# Tuning a nanobody against a Nocardioides aurantiacus RES domain protein

The starting design was a 112-residue nanobody that lay sideways against its target, a RES domain-containing protein from Nocardioides aurantiacus, using its framework as well as its loops. All structures and binding effects here were computed rather than measured.

Target sequence: MAQDLIGSGTVLESPEHGPQLCWAVMQSNPPQGRGPDITNWDWSKVTGHESVDGTTWGDLTVVGTYAAGALTLTRPPTREPLESLQRRPDGAPPLDRAGHRAWGTPSTAADQRRVTNDELQRIAREVFAVPGAVMSAPGFRCVDLLVAHDDGTLQRELDQRYQPGIVRVTSALQTY

Starting nanobody: EVQLVESGGGLVQAGGSLRLSCVASGITIGGNNMAWYRQPPGNERDWVATIWFSVKQYADSVKGRFTVSRDNAKNTLYLQMNSLEPEDTATYYCWDFQHDIWGQGTLVTVSS

A model of the two together, with the target as the first chain:
């Protein structure tokens, strides 16, 4: 069953592509960006968006399902910030130690490994090839990878391929 | 030299609000992958929120109450904390993932 996901970004449509949800956006006029297509986007249901030279864009929060590299909205888009639409889950622990272990803390096993900067740069280039990749960046002792969506499957696959603590996956779309 | 300096901590009553700042020098934070962590007394450092470009993620314990943001003109990362609870008592740190740089921390104490 497809699960509703939430994300905030710039929805951008240009002469070159239909409406896409973009997170890493170049600040030009009009702005430039790439991201997953939004299959059921309708600008007539949006206010406060801008248009310049055939490009239409706006900063919005969306809720929908993600499949085959595309986002399909299940609720109307909103200008409300992401945080106003999120709630603490029932039974959530007071400390969230399992979600994002502190990468780079002295107590993690990843901090004990020595990986060269050249190897990190190579890995960053390799993982950018995964479906839905938005950005990859070599960092200190690890590679940061931003993808449109990961339910944990990609993180586990990359942990097996490169060992735990080498590639950190961030999912731009999150469980709603 | 690259530095991150947190400020804005203090004593606040439960239900109150605080805004933490993390001023960066020696780098331009831009769209960098950055995070807030907190260390409650006698406990490990725990993740709070992450921002990377326009992508924001929050720990379940703070969803709906905390907002991460940044102001690139001021080269500053923020954490707005609303509806504070005694369990939010901790030293709060900002972290730049790409340079693996931590700030020195700012103490938040939430009284009942």
């Amino acid at each position: 069953m497809a699960q509703d996901l939430i994300g905030s970004g710039t929805v951008l449509e240009s002469p070159e592509h239909g409406p896409q949800l973009c997170w890493a956006v170049m600040q030009s006029n009009p702005p430039q960006g790439r991201g997953p297509d939004i299959t059921n986007w309708d600008w007539s249901k949006v206010t406060g968006h801008e248009s310049v030279d055939g490009t239409t864009w706006g900063d919005l929060t969306v809720v929908g399902t993600y499949a085959a590299g595309a986002l399909t909205l299940t609720r109307p888009p909103t200008r409300e910030p992401l945080e106003s639409l999120q709630r603490r889950p029932d039974g959530a622990p007071p400390l969230d130690r399992a979600g994002h272990r502190a990468w780079g803390t002295p107590s993690t096993a990843a901090d004990q490994r020595r990986v060269t900067n050249d190897e990190l740069q190579r890995i960053a280039r390799e993982v950018f090839a995964v479906p839905g990749a938005v950005m990859s960046a070599p960092g200190f002792r690890c590679v940061d990878l931003l993808v449109a969506h990961d339910d944990g499957t990609l993180q586990r696959e990359l942990d097996q391929r490169y060992q735990p603590g080498i590639v950190r996956v961030t999912s731009a779309l999150q469980t709603y | 030299e690259v530095q991150l300096v947190e400020s804005g901590g203090g004593l606040v009553q439960a239900g109150g609000s605080l805004r933490l700042s993390c001023v960066a020098s020696g780098i331009t934070i831009g769209g960098n992958n950055m995070a807030w962590y907190r260390q409650p007394p006698g406990n490990e450092r725990d993740w709070v929120a992450t921002i990377w470009f326009s992508v924001k993620q929050y720990a379940d314990s703070v969803k709906g109450r905390f907002t991460v943001s940044r102001d690139n003109a001021k080269n500053t990362l923020y954490l707005q904390m609303n509806s504070l609870e005694p369990e939010d008592t901790a030293t709060y740190y900002c972290w730049d993932f790409q340079h693996d740089i931590w700030g020195q921390g700012t103490l938040v104490t939430v009284s009942s």

Numbering runs sequentially along each chain, without an antibody scheme. In the binder's CDR2, Trp52, Phe53 and Val55 covered a hydrophobic patch formed by target Trp23, Ala24, Met135 and Leu146, while binder Lys56 and Tyr58 held target Glu83. CDR1 reached target Asp144, CDR3 met target Trp103, Phe140 and Arg168, and the framework rested along the target loop from Arg88 to Arg101.

Each trial was built on and compared with the best design so far, called the reference.

## Trial 1: W52F + S54Y

In CDR2, Trp52 lay against target Met135, Asp144, Leu145, Leu146 and Thr170, and Ser54 hydrogen-bonded to the backbone of target Trp23. For this variant, we'd expect weaker binding than the reference's.

Phe52 kept only target Asp144 and Leu146, while Tyr54 traded the hydrogen bond for packing on target Trp23 and Val25. Some framework hydrogen bonds also disappeared, so the cost may have been spread across the interface.

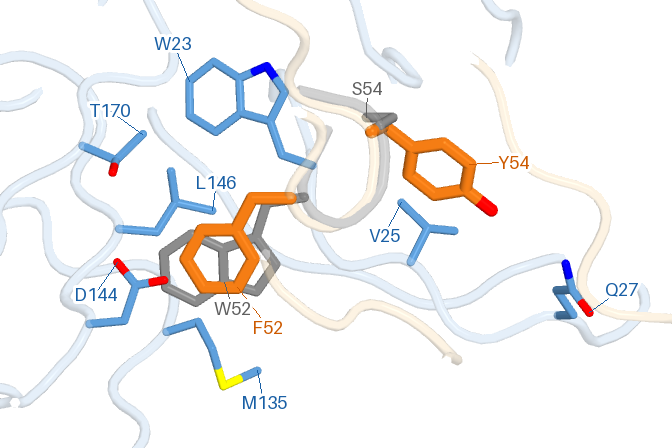
W52F + S54Y near target Trp23, Val25, Met135 and Leu146, with old side chains gray, new ones orange and target residues blue. In every panel, a dashed line is a polar contact in that particular model; the text counts only contacts that most of the models share.

## Trial 2: N33R + D100I

Asn33 in CDR1 hydrogen-bonded to target Asp144, and Asp100 in CDR3 touched target Phe140. Here the changes lowered predicted binding.

Arg33 formed a salt bridge with target Asp144 and new hydrogen bonds, but sat close to target Arg168. Ile100 stayed on target Phe140, to which binder Gln98 lost its backbone hydrogen bond. That loss and charge repulsion may have outweighed the gains.

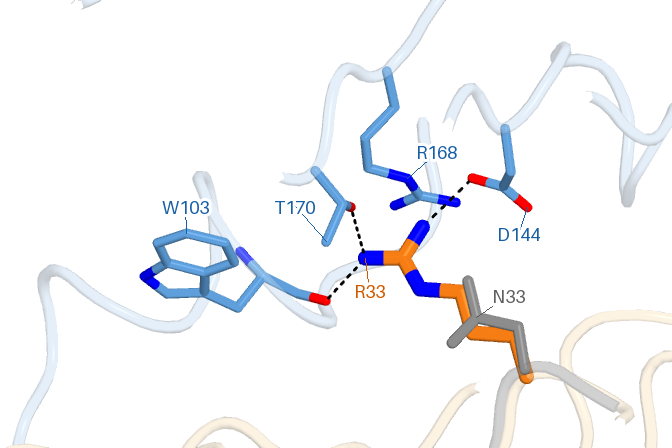
N33R among target Trp103, Asp144, Arg168 and Thr170.

## Trial 3: N33G + D100A

The same binder positions changed again, Asn33 facing target Asp144 and Asp100 facing target Phe140. Compared with the reference, this binder showed a large loss of predicted affinity.

No reliable pose emerged. Glycine removes the hydrogen-bonding side chain and may have loosened CDR1, though its effect wasn't separated from alanine's.

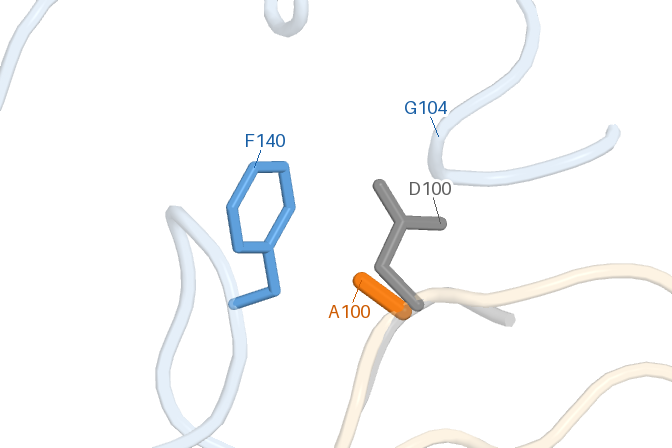
D100A laid onto the earlier pose, beside target Gly104 and Phe140.

## Trial 4: V55W + H99M

Val55 in CDR2 nestled among target Trp23, Leu146 and Ala172, while His99 in CDR3 only grazed target Phe140. In predicted binding, the advantage went to the reference.

The nanobody adopted a different pose, in which neither new residue made a consistent contact. Tryptophan was plausibly too bulky for valine's niche.

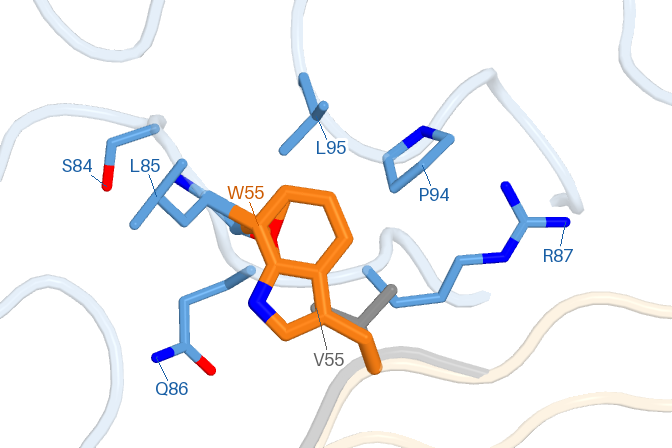
V55W with the old binder laid onto the new pose, near target Leu85, Gln86, Arg87 and Leu95.

## Trial 5: F53W + D100L

Phe53 in CDR2 rested on target Ala24 and Met135, and Asp100 in CDR3 on target Phe140. For this variant, predicted affinity fell far below the reference's.

The complex couldn't be modelled with confidence, so crowding by the larger ring at position 53 is only a guess.

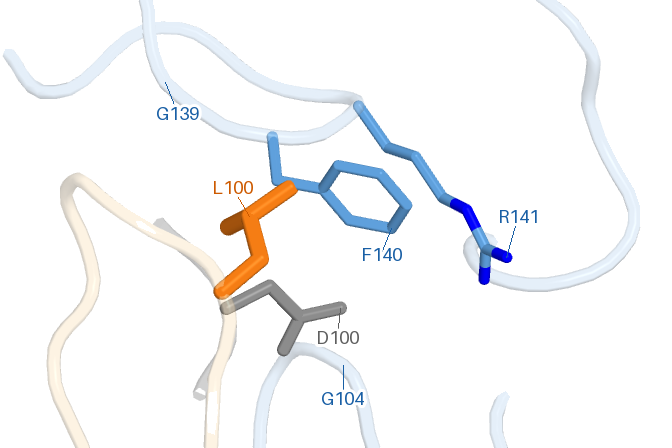
D100L laid onto the earlier pose, near target Gly139, Phe140 and Arg141.

## Trial 6: S54M + D100L

Binder Ser54 hydrogen-bonded to the backbone of target Trp23, and binder Asp100 touched target Phe140. For this pair, we'd expect stronger binding than the reference's, and both changes were carried forward.

Met54 packed against target Gly9 and Trp23 and made a backbone-to-backbone hydrogen bond with the latter. Leu100 stayed on target Phe140. Binder Tyr37 and Gln57 gained hydrogen bonds to target Trp103, although binder Trp52 lost some packing and Gln98 its backbone bond. Extra nonpolar burial by the flexible methionine probably helped, but neither change was tested alone.

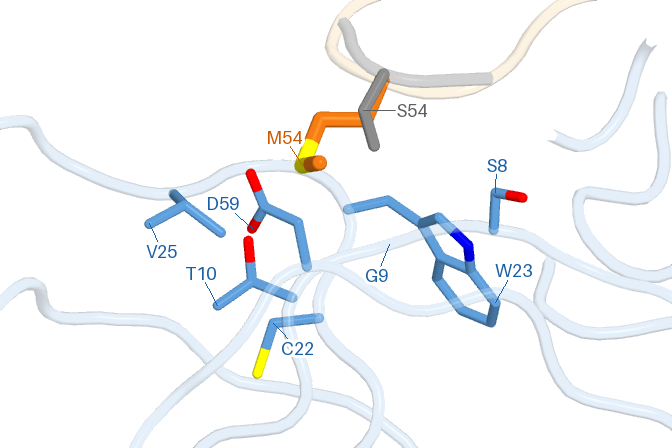
S54M beside target Gly9, Cys22, Trp23 and Val25.

## Trial 7: V55I + Q57L

In CDR2, Val55 touched target Trp23, Leu146 and Ala172, and Gln57 hydrogen-bonded to target Trp103 and the backbone of target Ser171. Here the changes sharply lowered predicted binding.

Ile55 kept valine's partners. Leu57 leaned on target Trp103 and Gln174, but its side chain cannot hydrogen-bond, and binder Tyr37 also lost its bond to target Trp103. Losing this polar network seems the likeliest cause.

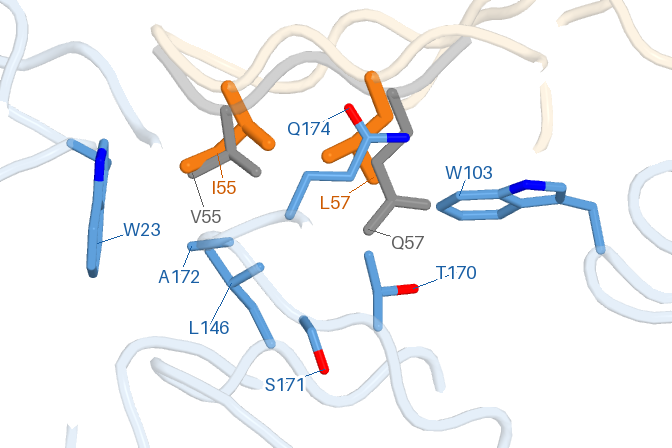
V55I + Q57L with target Trp23, Trp103, Leu146, Ser171 and Gln174.

## Trial 8: F53L + Y58A

Binder Phe53 covered target Ala24 and Met135, while Tyr58, further along CDR2, packed against and hydrogen-bonded to target Glu83. Compared with the reference, the variant showed a large loss of computed affinity.

It had no dependable pose. Removing both rings may have weakened separate CDR2 footholds at once.

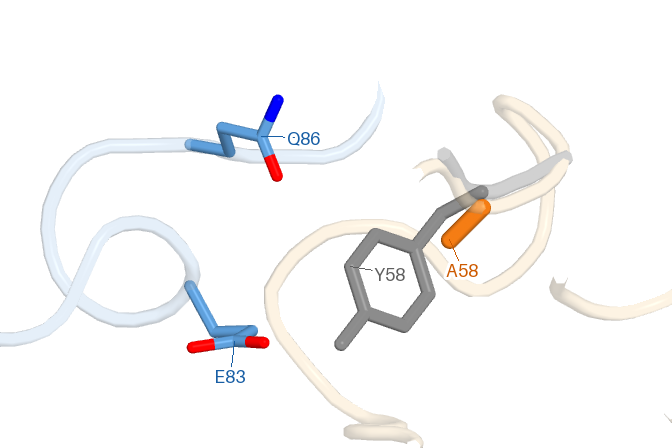
Y58A laid onto the earlier pose, next to target Glu83 and Gln86.

## Trial 9: W52F + L100D

Binder Trp52 now contacted target Met135, Asp144 and Leu146, and binder Leu100 contacted target Phe140. Predicted binding came out roughly tied, so the reference stayed.

Phe52 touched target Asp144, Leu146 and Thr170, and Asp100 still reached target Phe140. Unless the effects cancelled, a smaller aromatic was tolerable at 52 and leucine wasn't essential at 100. That hints that position 54 mattered in trials 1 and 6.

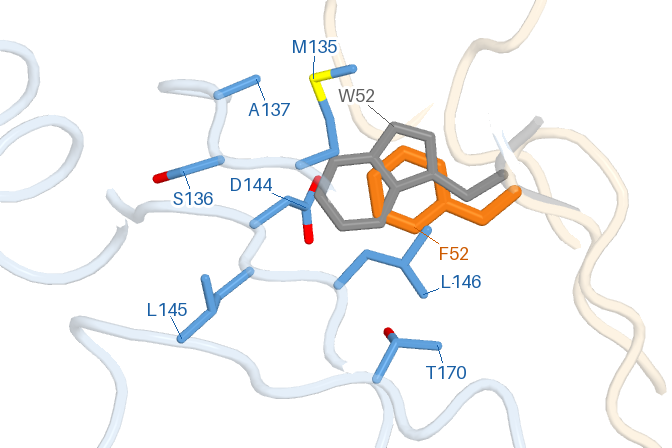
W52F among target Met135, Asp144, Leu146 and Thr170.

## Trial 10: Y58N + L100Y

Binder Tyr58 engaged target Glu83 by packing and hydrogen bonding, and binder Leu100 lay on target Phe140. Modelled affinity fell steeply relative to the reference.

No trustworthy placement was found. Asparagine may be too short to replace tyrosine at 58, though added bulk at 100 could also have hurt.

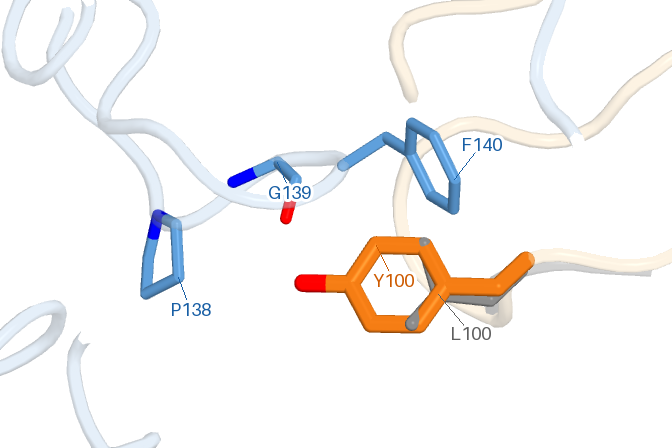
L100Y laid onto the earlier pose, beside target Pro138, Gly139 and Phe140.

## Trial 11: F53L + Y58S

These CDR2 changes replaced Phe53, on target Ala24 and Met135, and Tyr58, on target Glu83. We'd expect this variant to bind far more weakly than the reference.

Its pose was uncertain. Serine's hydroxyl didn't rescue the pairing seen in trial 8, but because both variants carried F53L, the blame can't be assigned to position 58 alone.

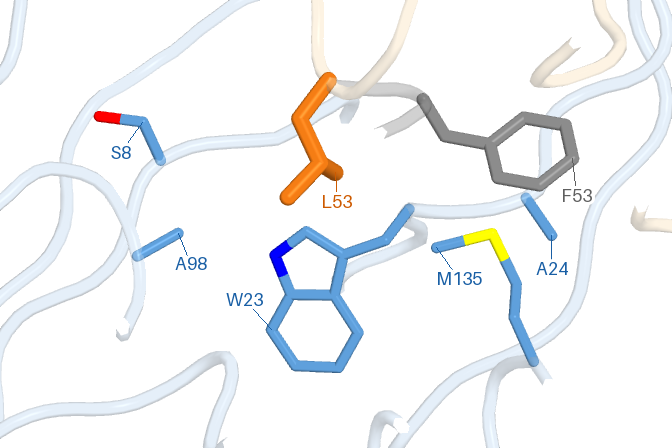
F53L near target Trp23, Ala24 and Met135.

## Trial 12: K56R + F97M

Lys56 in CDR2 made a salt bridge with target Glu83 and a backbone hydrogen bond to target Gln174. Phe97 in CDR3 now rested on target Trp103. Here the changes greatly reduced predicted binding.

There was no reliable structure to explain why. Arginine preserves the charge, so its different shape or the loss of the CDR3 ring could have been responsible.

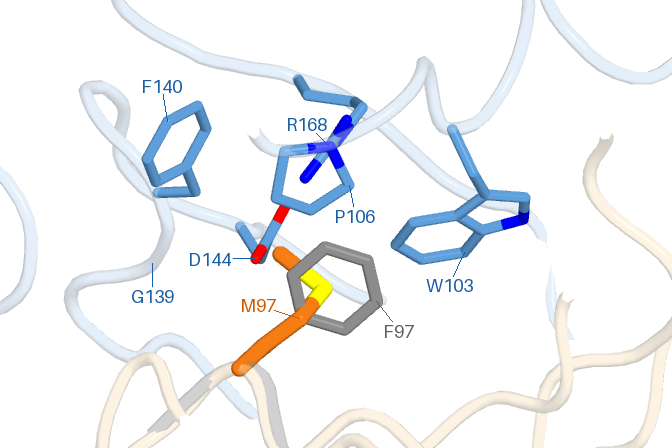
F97M laid onto the earlier pose, among target Trp103, Phe140, Asp144 and Arg168.

## Trial 13: W52Q + F53I

Binder Trp52 and Phe53 shared target Met135, the former also reaching target Asp144 and Leu146 and the latter target Ala24. Against the reference, this binder showed a large drop in predicted affinity.

It couldn't be placed confidently. A polar amide and a branched aliphatic side chain probably covered the hydrophobic patch less well than the adjacent rings had.

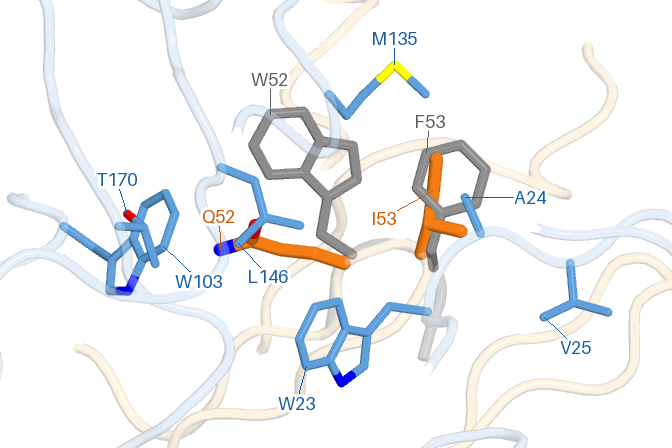
W52Q + F53I laid onto the earlier pose, facing target Trp23, Ala24, Met135 and Leu146.

## Trial 14: N33D + F53Y

In this reference, binder Asn33 touched target Trp103, and binder Phe53 touched target Ala24 and Met135. Predicted binding favored the reference by a wide margin.

No convincing pose resulted. Asp33 might have been repelled by nearby target Asp144, and the hydroxyl of binder Tyr53 might have suited its nonpolar surroundings poorly.

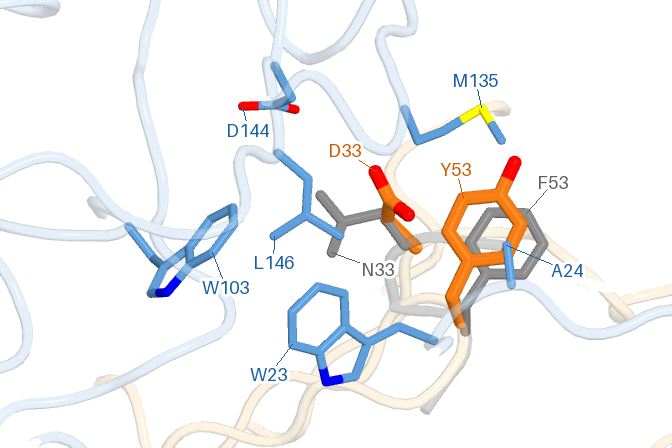
N33D + F53Y laid onto the earlier pose, with target Ala24, Trp103, Met135 and Asp144.

## Trial 15: W95V + F97D

In CDR3, Trp95 lay against target Pro106 and Phe140, and Phe97 against target Trp103. For this variant, predicted affinity rose, and it became the reference.

Val95 made no consistent target contact, but Asp97 engaged target Arg168 through a salt bridge, packing and a backbone hydrogen bond. Binder Gln98 also regained its backbone bond with target Phe140. Charge pairing probably helped, and the smaller valine may have let the loop settle.

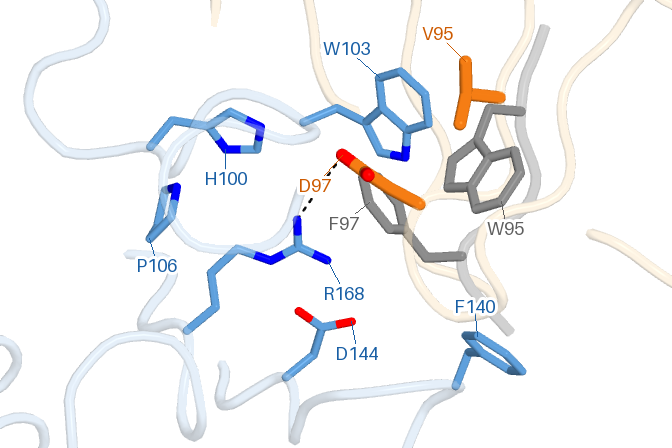
W95V + F97D near target Trp103, Pro106, Phe140 and Arg168.

## Trial 16: F53M + D97G

Binder Phe53 sat on target Ala24 and Met135, and binder Asp97 paired with target Arg168. For this variant, we'd expect weaker binding than the reference's.

Met53 kept phenylalanine's partners. Gly97 retained the backbone hydrogen bond to target Arg168 but lost the salt bridge and packing. That suggests the carboxylate mattered, though methionine may also have carried a cost.

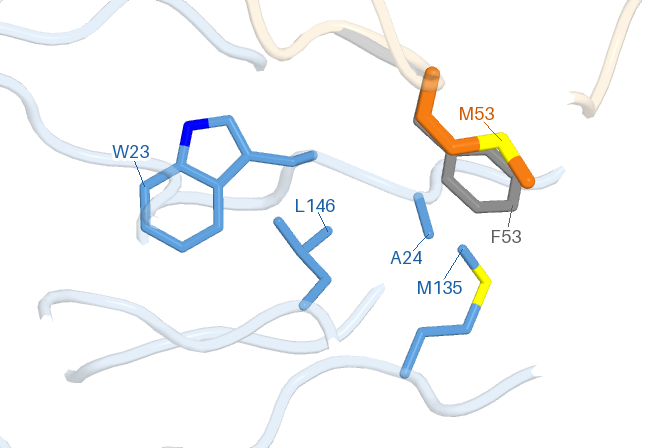
F53M beside target Trp23, Ala24, Met135 and Leu146.

## Trial 17: Q98N + L100D

In CDR3, Gln98 hydrogen-bonded to the backbones of target Pro138 and Phe140, and Leu100 leaned on the latter residue. Here the changes kept predicted binding about steady, and the reference was retained.

Asn98 preserved the backbone bond with target Phe140 and found hydrogen bonds to target Asp144 and the backbone of target Ala137. Asp100 still touched target Phe140. The shorter amide apparently exchanged one set of polar contacts for a comparable one.

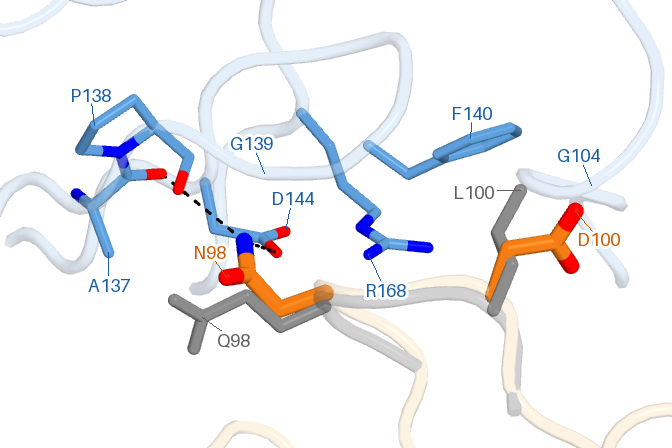
Q98N + L100D with target Ala137, Pro138, Phe140 and Asp144.

## Trial 18: M54T + D97Y

Binder Met54 packed against target Gly9 and Trp23, and binder Asp97 formed the salt bridge with target Arg168. Compared with the reference, the variant showed a large loss of predicted affinity.

Its placement was unresolved. Threonine lacks methionine's reach and tyrosine lacks aspartate's charge, so both sites may have suffered.

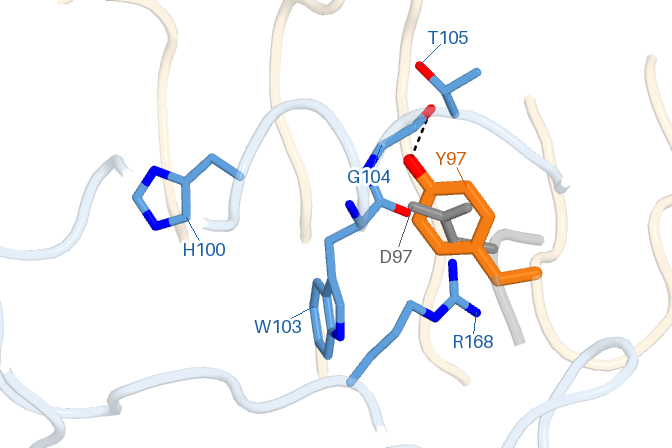
D97Y near target His100, Trp103 and Arg168.

## The final design and what the target wants

The best design came from trial 15 and carried S54M + W95V + F97D + D100L. It had a confidently modelled interface and was predicted to bind far better than the start.

Final nanobody: EVQLVESGGGLVQAGGSLRLSCVASGITIGGNNMAWYRQPPGNERDWVATIWFMVKQYADSVKGRFTVSRDNAKNTLYLQMNSLEPEDTATYYCVDDQHLIWGQGTLVTVSS

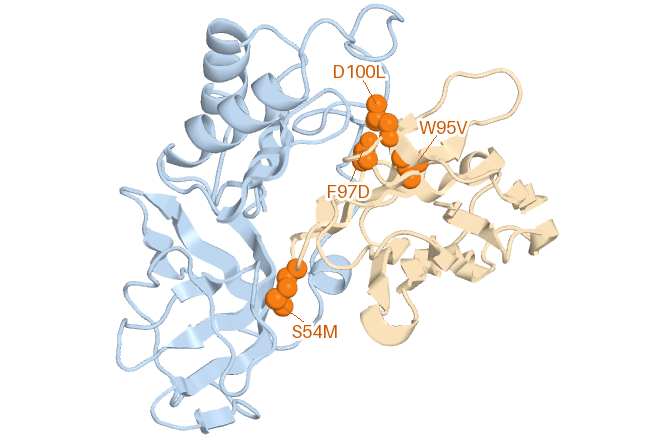
The final complex, with the target pale blue, the binder pale orange and side chains that differ from the start as orange spheres.

Because changes always came in pairs, preferences at single positions are inferences. The predictions favor an interface centered on CDR2, with an aromatic at 52, phenylalanine at 53, methionine at 54 and a compact hydrophobic residue at 55 covering the patch around target Trp23, Met135 and Leu146. Beside it, they favor keeping the polar partners: binder Lys56 and Tyr58 for target Glu83, binder Gln57 for the backbone of target Ser171, and the neutral binder Asn33 for target Asp144.

In CDR3, they favor aspartate at 97 facing target Arg168, together with valine at 95. Positions 98 and 100 looked more forgiving, since asparagine and aspartate there did about as well as glutamine and leucine.

The predictions argue against bulky rings at 54 or 55, a nonpolar residue at 57, charge or glycine at 33, and giving up the acid at 97. Every variant that replaced binder Phe53 or Tyr58 was also predicted to bind more weakly, so both are best left in place.